The surface this binder covers, on the beta subunit of a bacterial acetyl-CoA carboxylase carboxyl transferase, consists of an exposed strand and a neighbouring helix. The 65-residue minibinder pairs its second strand with that target strand and lays its own helix alongside.

Target sequence: MEGSVPRTIQAACAVIQREDGAILMVKRLNPPEAGLWSVPGGKVDPGESLRDAAAREAFEETGLRVEVGQRLWTAQLAWDDDIVYELHDFAASPIGGVLQAGDDAAEVRWVPADQISSMPLVAALLDHLRAAGLAPRR

Starting binder: MLTEEERFREVLRAGEPLARRLIRVVRRKLGDPNARLEVTIEVYRDEDSGEFVPSVIVKREREAQ

Predicted complex (target, then binder):
Amino acid sequence: MEGSVPRTIQAACAVIQREDGAILMVKRLNPPEAGLWSVPGGKVDPGESLRDAAAREAFEETGLRVEVGQRLWTAQLAWDDDIVYELHDFAASPIGGVLQAGDDAAEVRWVPADQISSMPLVAALLDHLRAAGLAPRR
Amino acid sequence: MLTEEERFREVLRAGEPLARRLIRVVRRKLGDPNARLEVTIEVYRDEDSGEFVPSVIVKREREAQ
């Protein structure tokens, strides 16, 4: 029944929340999501844990060091027969660093929880944040 | 206070907009806005936290060459 096992490419993202509830957002620089806001994240390096990747990408894209917490959601995307892209989003808290947009980001911004719904977000991010209890329901 | 069944359904419901987002991502990668995709929405209990976690799987349907 089971065929060959495709390779997995893993990516990890950090939903970084400050103590006042604000979430750190990254304005995407490159198409197709250029100008839309998302959370920091990227591919897992060889030998790296998912949580370490989330923390590293947070630092690279935003300048902040974070403590990575619970998993919020996962996804598997397979448009290629040989490769599965496996995505993991984690809750995270800032523990240091100086906020600074990285090369892949046009802007980084702390967004108060009550202002997230007014932002041009990548699709479904608001619903995800609400389901995870990180943005207020209306 | 939500029951365990209600929490499960709430998380499952949240999987639908995530799936829609990920469908668009895959169609963009394929360069085909009408690509036929197989989509699965699952809910798992995370062993570390004990919380329900949505998992969305989006695959390209296989086609004959």

At the start, binder Pro54, Val56, Val58 and Arg60 form backbone hydrogen bonds along target Thr74, Gln76 and Ala78. The binder helix runs from target Ala131 and His128 to the hydrophobic pair Leu77 and Trp79. All structures and binding changes here are computed predictions, not laboratory observations. Each round modifies the incumbent, the best design so far, and substitutions carry forward only when they improve on it.

Round 1 tries Ile57Met in the binder's second strand, where isoleucine rests against target Gln76. When it is introduced, predicted binding holds steady. Methionine keeps that contact, and binder Tyr44 gains a hydrogen bond to target Arg71. The position seems not to require a branched side chain.

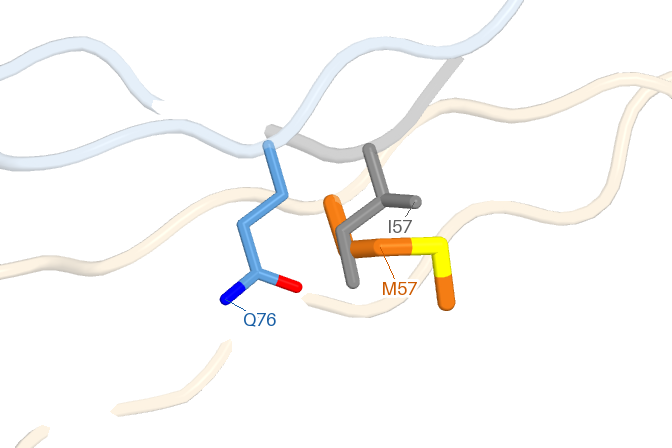
Ile57Met beside target Gln76, with the old side chain gray, the new one orange and the target blue. In every panel, a dashed line is a polar contact in that particular model; the text goes by what most predictions agree on, which may be fewer bonds.

Round 2 combines Pro17Asn + Ser49Thr + Ser55Arg + Ile57Thr. On the target, Pro17 touches Asp127, Ser49 grazes Gln70, Ser55 hydrogen-bonds to Thr74 and Ile57 meets Gln76. Modelled engagement wanes. Thr49 and Thr57 lie against their partners, but Asn17 hardly reaches Asp127 and Arg55 loses the hydrogen bond. Either loss could contribute.

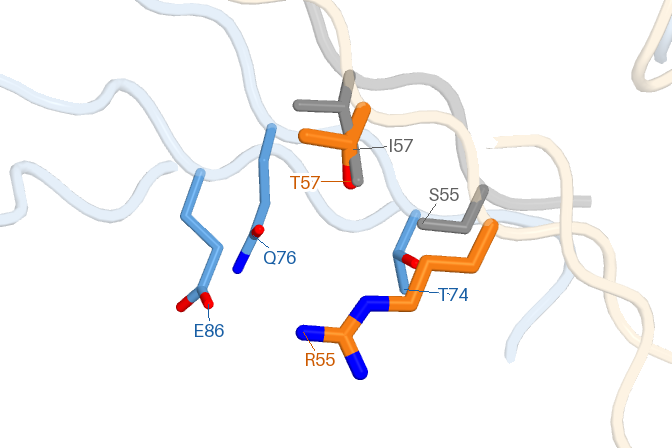
Ser55Arg and Ile57Thr with target Thr74, Gln76 and Glu86.

Round 3 makes Val26Leu in the binder helix, where valine touches target Leu77 and Trp79. This binder is predicted to stick less well than the incumbent. Leucine retains only Trp79, suggesting that the compact valine fits this hydrophobic patch better.

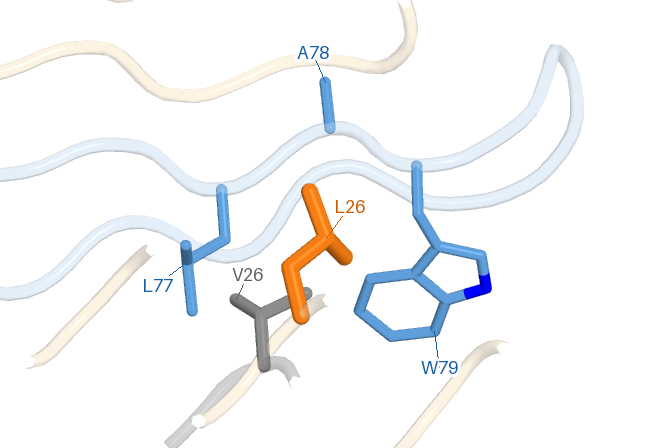
Val26Leu with target Leu77, Ala78 and Trp79.

Round 4 tests Arg28Met at a helix position with no stable target contact. With it in place, computed binding is about the same. Methionine reaches target Pro32, and binder Leu18 meets target Trp73, but these additions apparently count for little.

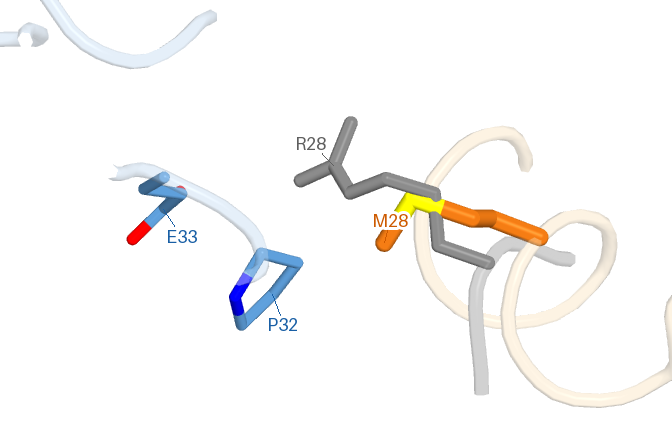
Arg28Met with target Pro32 and Glu33.

Round 5 places Ser49Asp in a binder loop, where serine only brushes target Gln70. Predicted engagement strengthens, and this variant becomes the incumbent. Aspartate makes the same glancing contact, so its direct contacts do not explain the gain. Its negative charge may suit the nearby target Arg71.

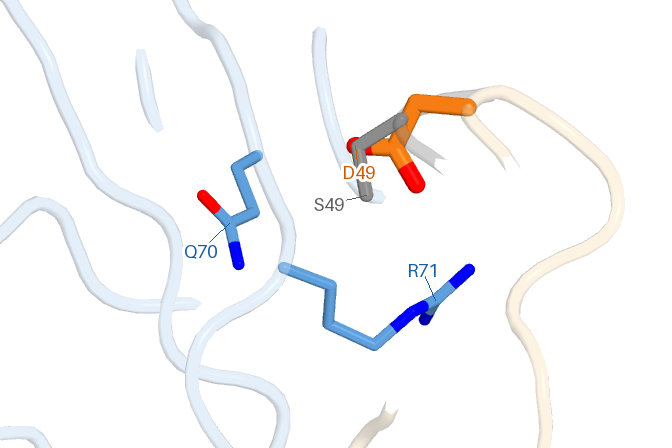
Ser49Asp with target Gln70 and Arg71, the old binder superimposed on the new pose.

Round 6 tries Val58Ala. This strand valine bonds through its backbone to target Gln76 and Ala78 while its side chain meets Leu77. The variant is expected to hold the target less well than the incumbent. Alanine preserves the backbone bonds but loses Leu77, which suggests that side-chain packing adds to what strand pairing provides.

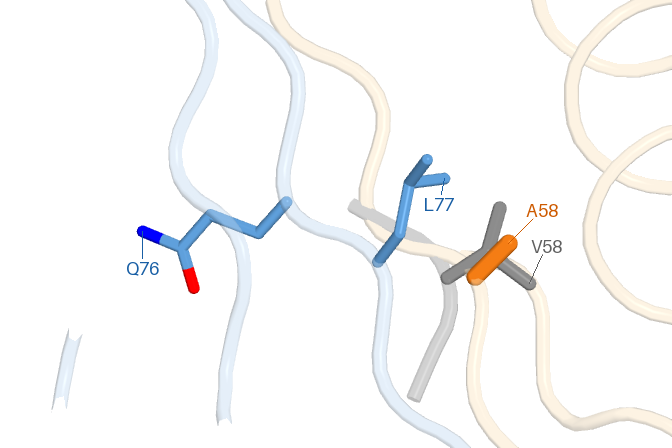
Val58Ala with target Gln76 and Leu77.

Round 7 makes Leu30Phe, where the binder helix leans on target Trp79. When it enters the incumbent, predicted binding falls sharply. Phenylalanine still touches Trp79, but the binder shifts: its Leu22 and Val26 leave target Leu77, and its Lys29 leaves Trp79. New contacts, including a salt bridge from binder Asp46 to target Arg51, do not compensate. The ring is probably too bulky for the original arrangement.

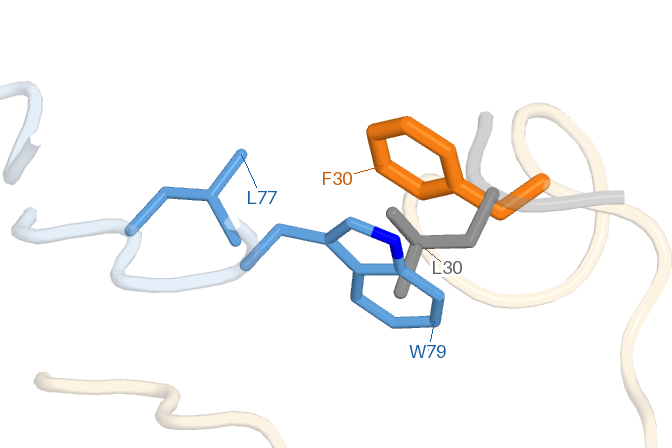
Leu30Phe with target Leu77 and Trp79, the old binder superimposed on the new pose.

Round 8 tests Leu18Phe at a helix position that lacks a steady target contact in the current incumbent. Computed engagement weakens. The ring reaches target Trp73 and His128, so the contacts alone do not account for the decline; accommodating its bulk may carry a cost.

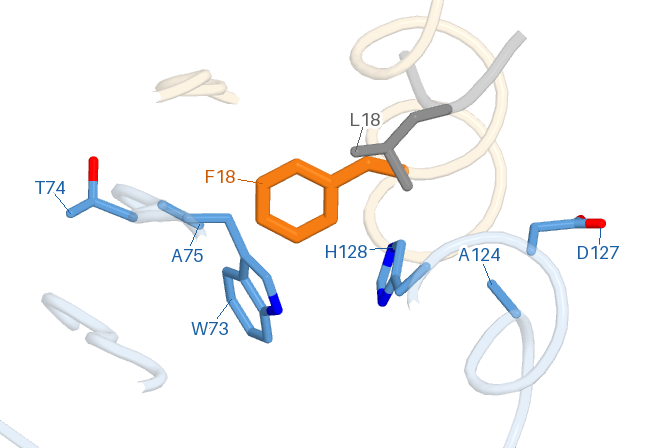
Leu18Phe among target Trp73, Thr74, Ala75, Ala124, Asp127 and His128.

Round 9 combines Lys29Leu + Asp46Ser + Pro54Ala + Val58Leu. In the incumbent, Lys29 touches target Trp79 and Asp46 forms a salt bridge with target Arg71, while Pro54 and Val58 pair with the target strand and meet its Trp73 and Leu77. This binder is predicted to stick far worse. It cannot be placed reliably on the target, so its contacts are unknown. Disturbing several anchors together is a plausible cause.

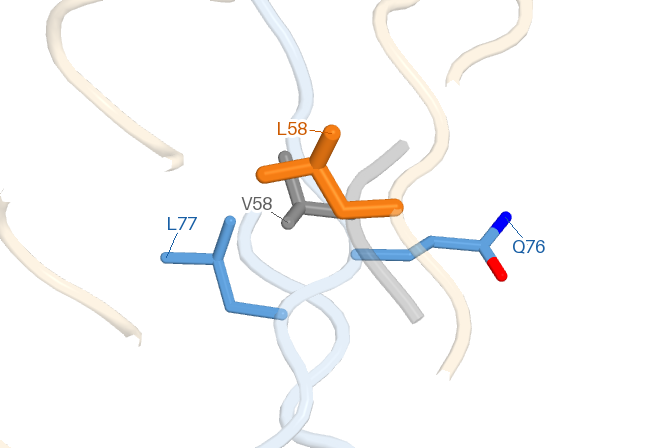
Val58Leu with target Gln76 and Leu77, the variant overlaid on the earlier pose.

Round 10 brings Glu38Ala + Val56Ile + Ile57Thr + Arg60Lys. Glu38, in the binder's first strand, has no steady partner; Val56 pairs with target Thr74 and Gln76, Ile57 touches Gln76, and Arg60 now only skims Ala78. With these substitutions, predicted binding improves, and all four carry forward. Ala38 still has no partner, Ile56 keeps the pairing, and Lys60 bonds backbone to backbone with Ala78. Binder Thr57 and Ser55 both gain hydrogen bonds to Gln76. A better-bonded strand may explain the gain, though no single substitution can take the credit.

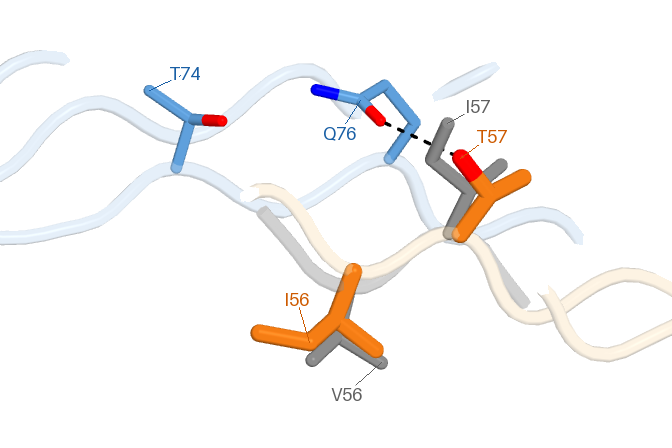
Val56Ile and Ile57Thr with target Thr74 and Gln76.

Round 11 tries Arg21Tyr + Asp49Ser + Ile56Val + Lys59Glu. Binder Arg21 touches target Ala124 and forms a salt bridge with Asp127; Asp49 grazes target Gln70, Ile56 pairs with the target strand, and Lys59 meets its Ala78. Modelled engagement persists largely unchanged. Tyr21 moves to target Leu121, Glu59 scarcely reaches Ala78, and positions 49 and 56 keep their contacts. Binder Leu18 and Val53 lose target His128 and Arg71, respectively. The contacts leave unclear why these losses cost so little.

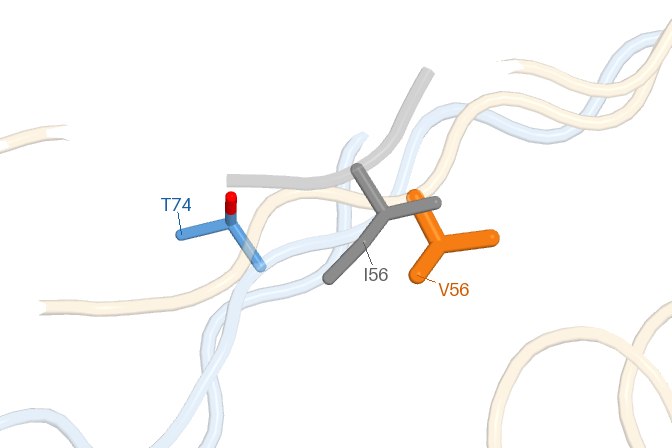
Ile56Val beside target Thr74.

Round 12 makes Ala14Trp + Lys29Gln + Ile56Val + Lys59Leu. Ala14, Lys29 and Lys59 touch target Ala131, Trp79 and Ala78, respectively, and Ile56 pairs with the target strand. The variant is expected to stick about as well as the incumbent. Trp14 and Val56 keep their partners, Gln29 adds a hydrogen bond to the Trp79 backbone, Leu59 finds target Val84, and binder Lys60 forms a salt bridge with target Asp81. However, binder Val26 and Leu30 lose Trp79, and Ser55 its bond to Gln76, so gains and losses may cancel.

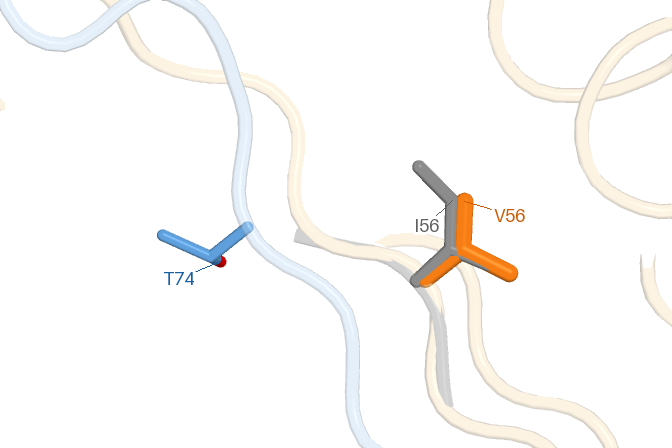
Ile56Val, one of this round's substitutions, with target Thr74.

Round 13 combines Arg28Asn + Asp49Ser + Ile56Lys + Lys60Glu. Arg28 has no regular partner, Asp49 brushes target Gln70, and Ile56 and Lys60 bond to the target strand's backbone. When these enter the incumbent, predicted binding drops steeply. No trustworthy pose emerges. A charge at position 56 may sit badly near target Trp73, although the charge reversal at 60 could also matter.

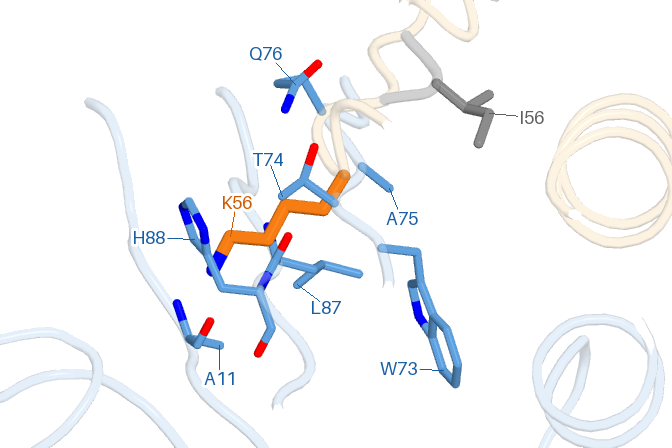
Ile56Lys overlaid on the earlier pose, with target residues including Trp73, Thr74, Ala75 and Gln76.

Round 14 tests Arg28Met + Val53Ile + Ile56Phe + Lys60Thr. Arg28 lacks a steady contact, Val53 lies against target Arg71 and Trp73, and Ile56 and Lys60 pair with the target strand. Computed engagement wanes greatly. Met28 finds no partner and Phe56 keeps its backbone bonds, but Ile53 loses Trp73 and Thr60 loses the bond to target Ala78. The strand appears to loosen at both ends, perhaps with crowding from the ring between them.

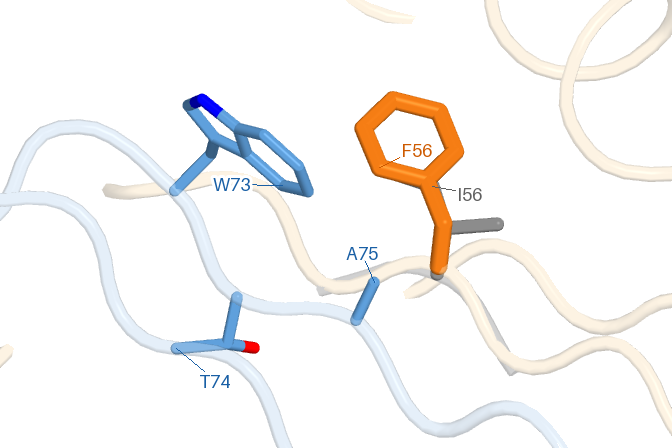
Ile56Phe with target Trp73, Thr74 and Ala75.

Round 15 brings Leu22Asn + Leu30Ile + Asp49Glu + Lys59Phe, whose original residues touch target Leu77, Trp79, Gln70 (faintly) and Ala78, respectively. This binder is predicted to stick less well than the incumbent. Asn22 and Ile30 keep their partners, Glu49 forms a salt bridge with target Arg51, and Phe59 spreads over target Gln76, Leu77, Ala78 and Val84. Placing polar asparagine against Leu77 may outweigh those gains.

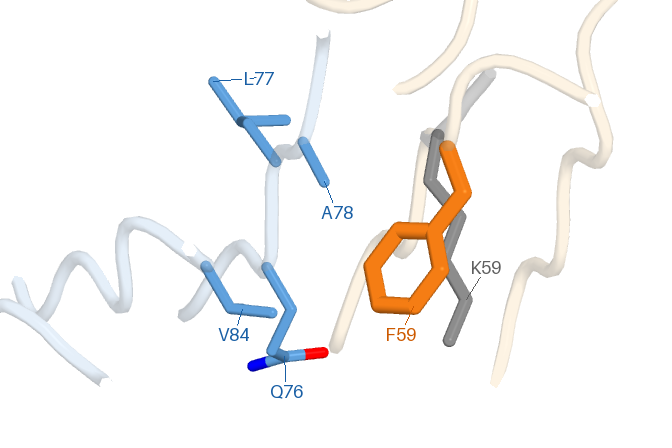
Lys59Phe with target Gln76, Leu77, Ala78 and Val84.

Round 16 tries Phe8Tyr + Arg21Ile + Tyr44Glu + Lys59Arg. Phe8 and Tyr44 have no stable target contacts, Arg21 meets target Ala124 and Asp127, and Lys59 rests on target Ala78. With these introduced, modelled binding holds steady. Tyr8 stays clear, Glu44 grazes target Thr74, Arg59 keeps Ala78, and binder Ser55 loses its bond to Gln76. Ile21 gives up the salt bridge but adds target His128, so packing may stand in for charge pairing here.

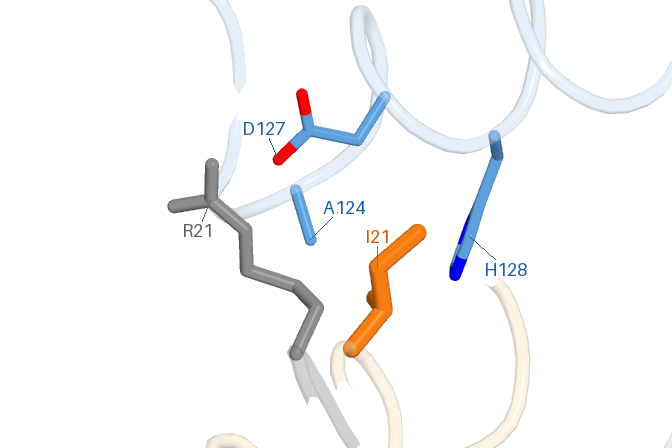
Arg21Ile with target Ala124, Asp127 and His128.

Round 17 makes Ser55Ile, replacing a serine that hydrogen-bonds to target Thr74 and Gln76. Predicted engagement weakens. Isoleucine lies against Thr74 but makes neither bond, and binder Thr57 also loses its bond to Gln76. As round 2 hints, a small hydroxyl seems to suit this polar face of the strand.

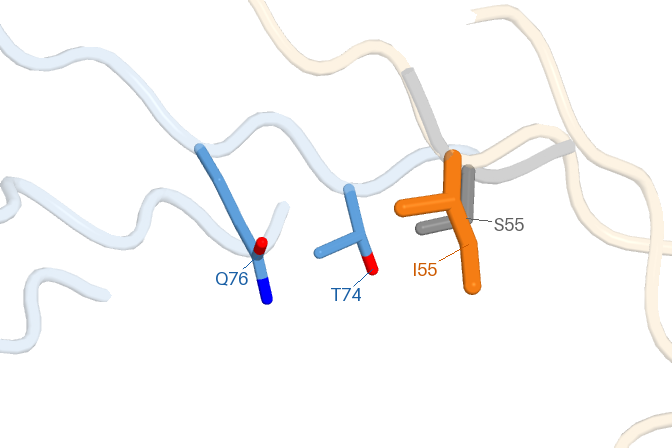
Ser55Ile with target Thr74 and Gln76.

Round 18 tests Leu22Asp, where the binder helix presses on target Leu77. The variant is expected to stick less well than the incumbent. Aspartate remains against Leu77, while binder Lys60 loses its backbone bond to target Ala78. Removing a polar group from water to face a hydrocarbon is costly, a likely explanation that also fits asparagine in round 15.

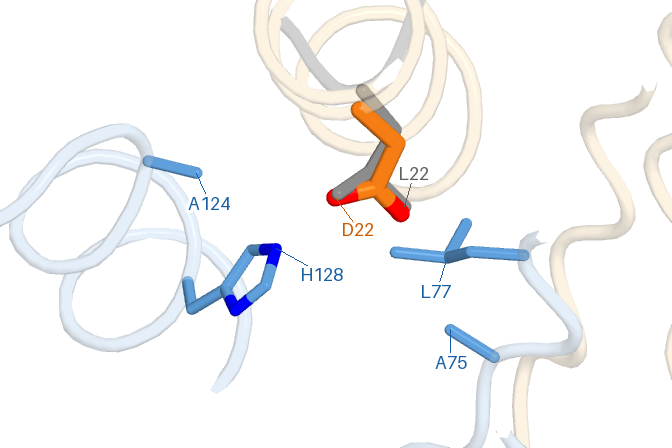
Leu22Asp with target Ala75, Leu77, Ala124 and His128.

The best design overall is the incumbent from round 10, carrying Glu38Ala + Ser49Asp + Val56Ile + Ile57Thr + Arg60Lys. It is predicted to bind far better than the start, with a confidently modelled interface.

Final binder: MLTEEERFREVLRAGEPLARRLIRVVRRKLGDPNARLAVTIEVYRDEDDGEFVPSITVKKEREAQ

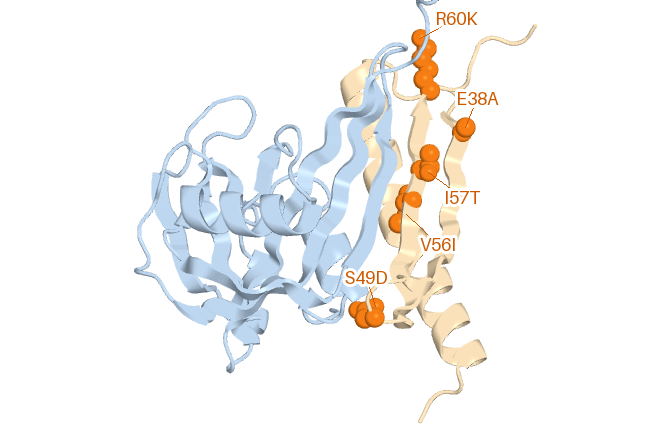
The whole final complex, with the target pale blue, the binder pale orange and side chains that differ from the start as orange spheres.

For this target, the predictions favor a binder strand whose positions 54, 56, 58 and 60 pair with the target backbone from Thr74 to Ala78. One face suits moderate hydrophobic side chains: valine or isoleucine at 56, and valine at 58 to reach target Leu77. The other suits serine at 55, which can join threonine at 57 in bonding to target Gln76. Binder Val53 and Pro54 cover target Trp73.

In the binder helix, the predictions favor aliphatic Leu22, Val26 and Leu30 over target Leu77 and Trp79, while position 21 appears more tolerant. They also favor an acidic stretch, with aspartate at 49 and with binder Asp46 and Asp48 forming salt bridges to target Arg71 and Arg51.

The substitutions to avoid are phenylalanine at 18 or 30, leucine at 26, aspartate at 22, isoleucine at 55 and alanine at 58. Lysine or phenylalanine at 56 is also suspect, though each appears only alongside other substitutions.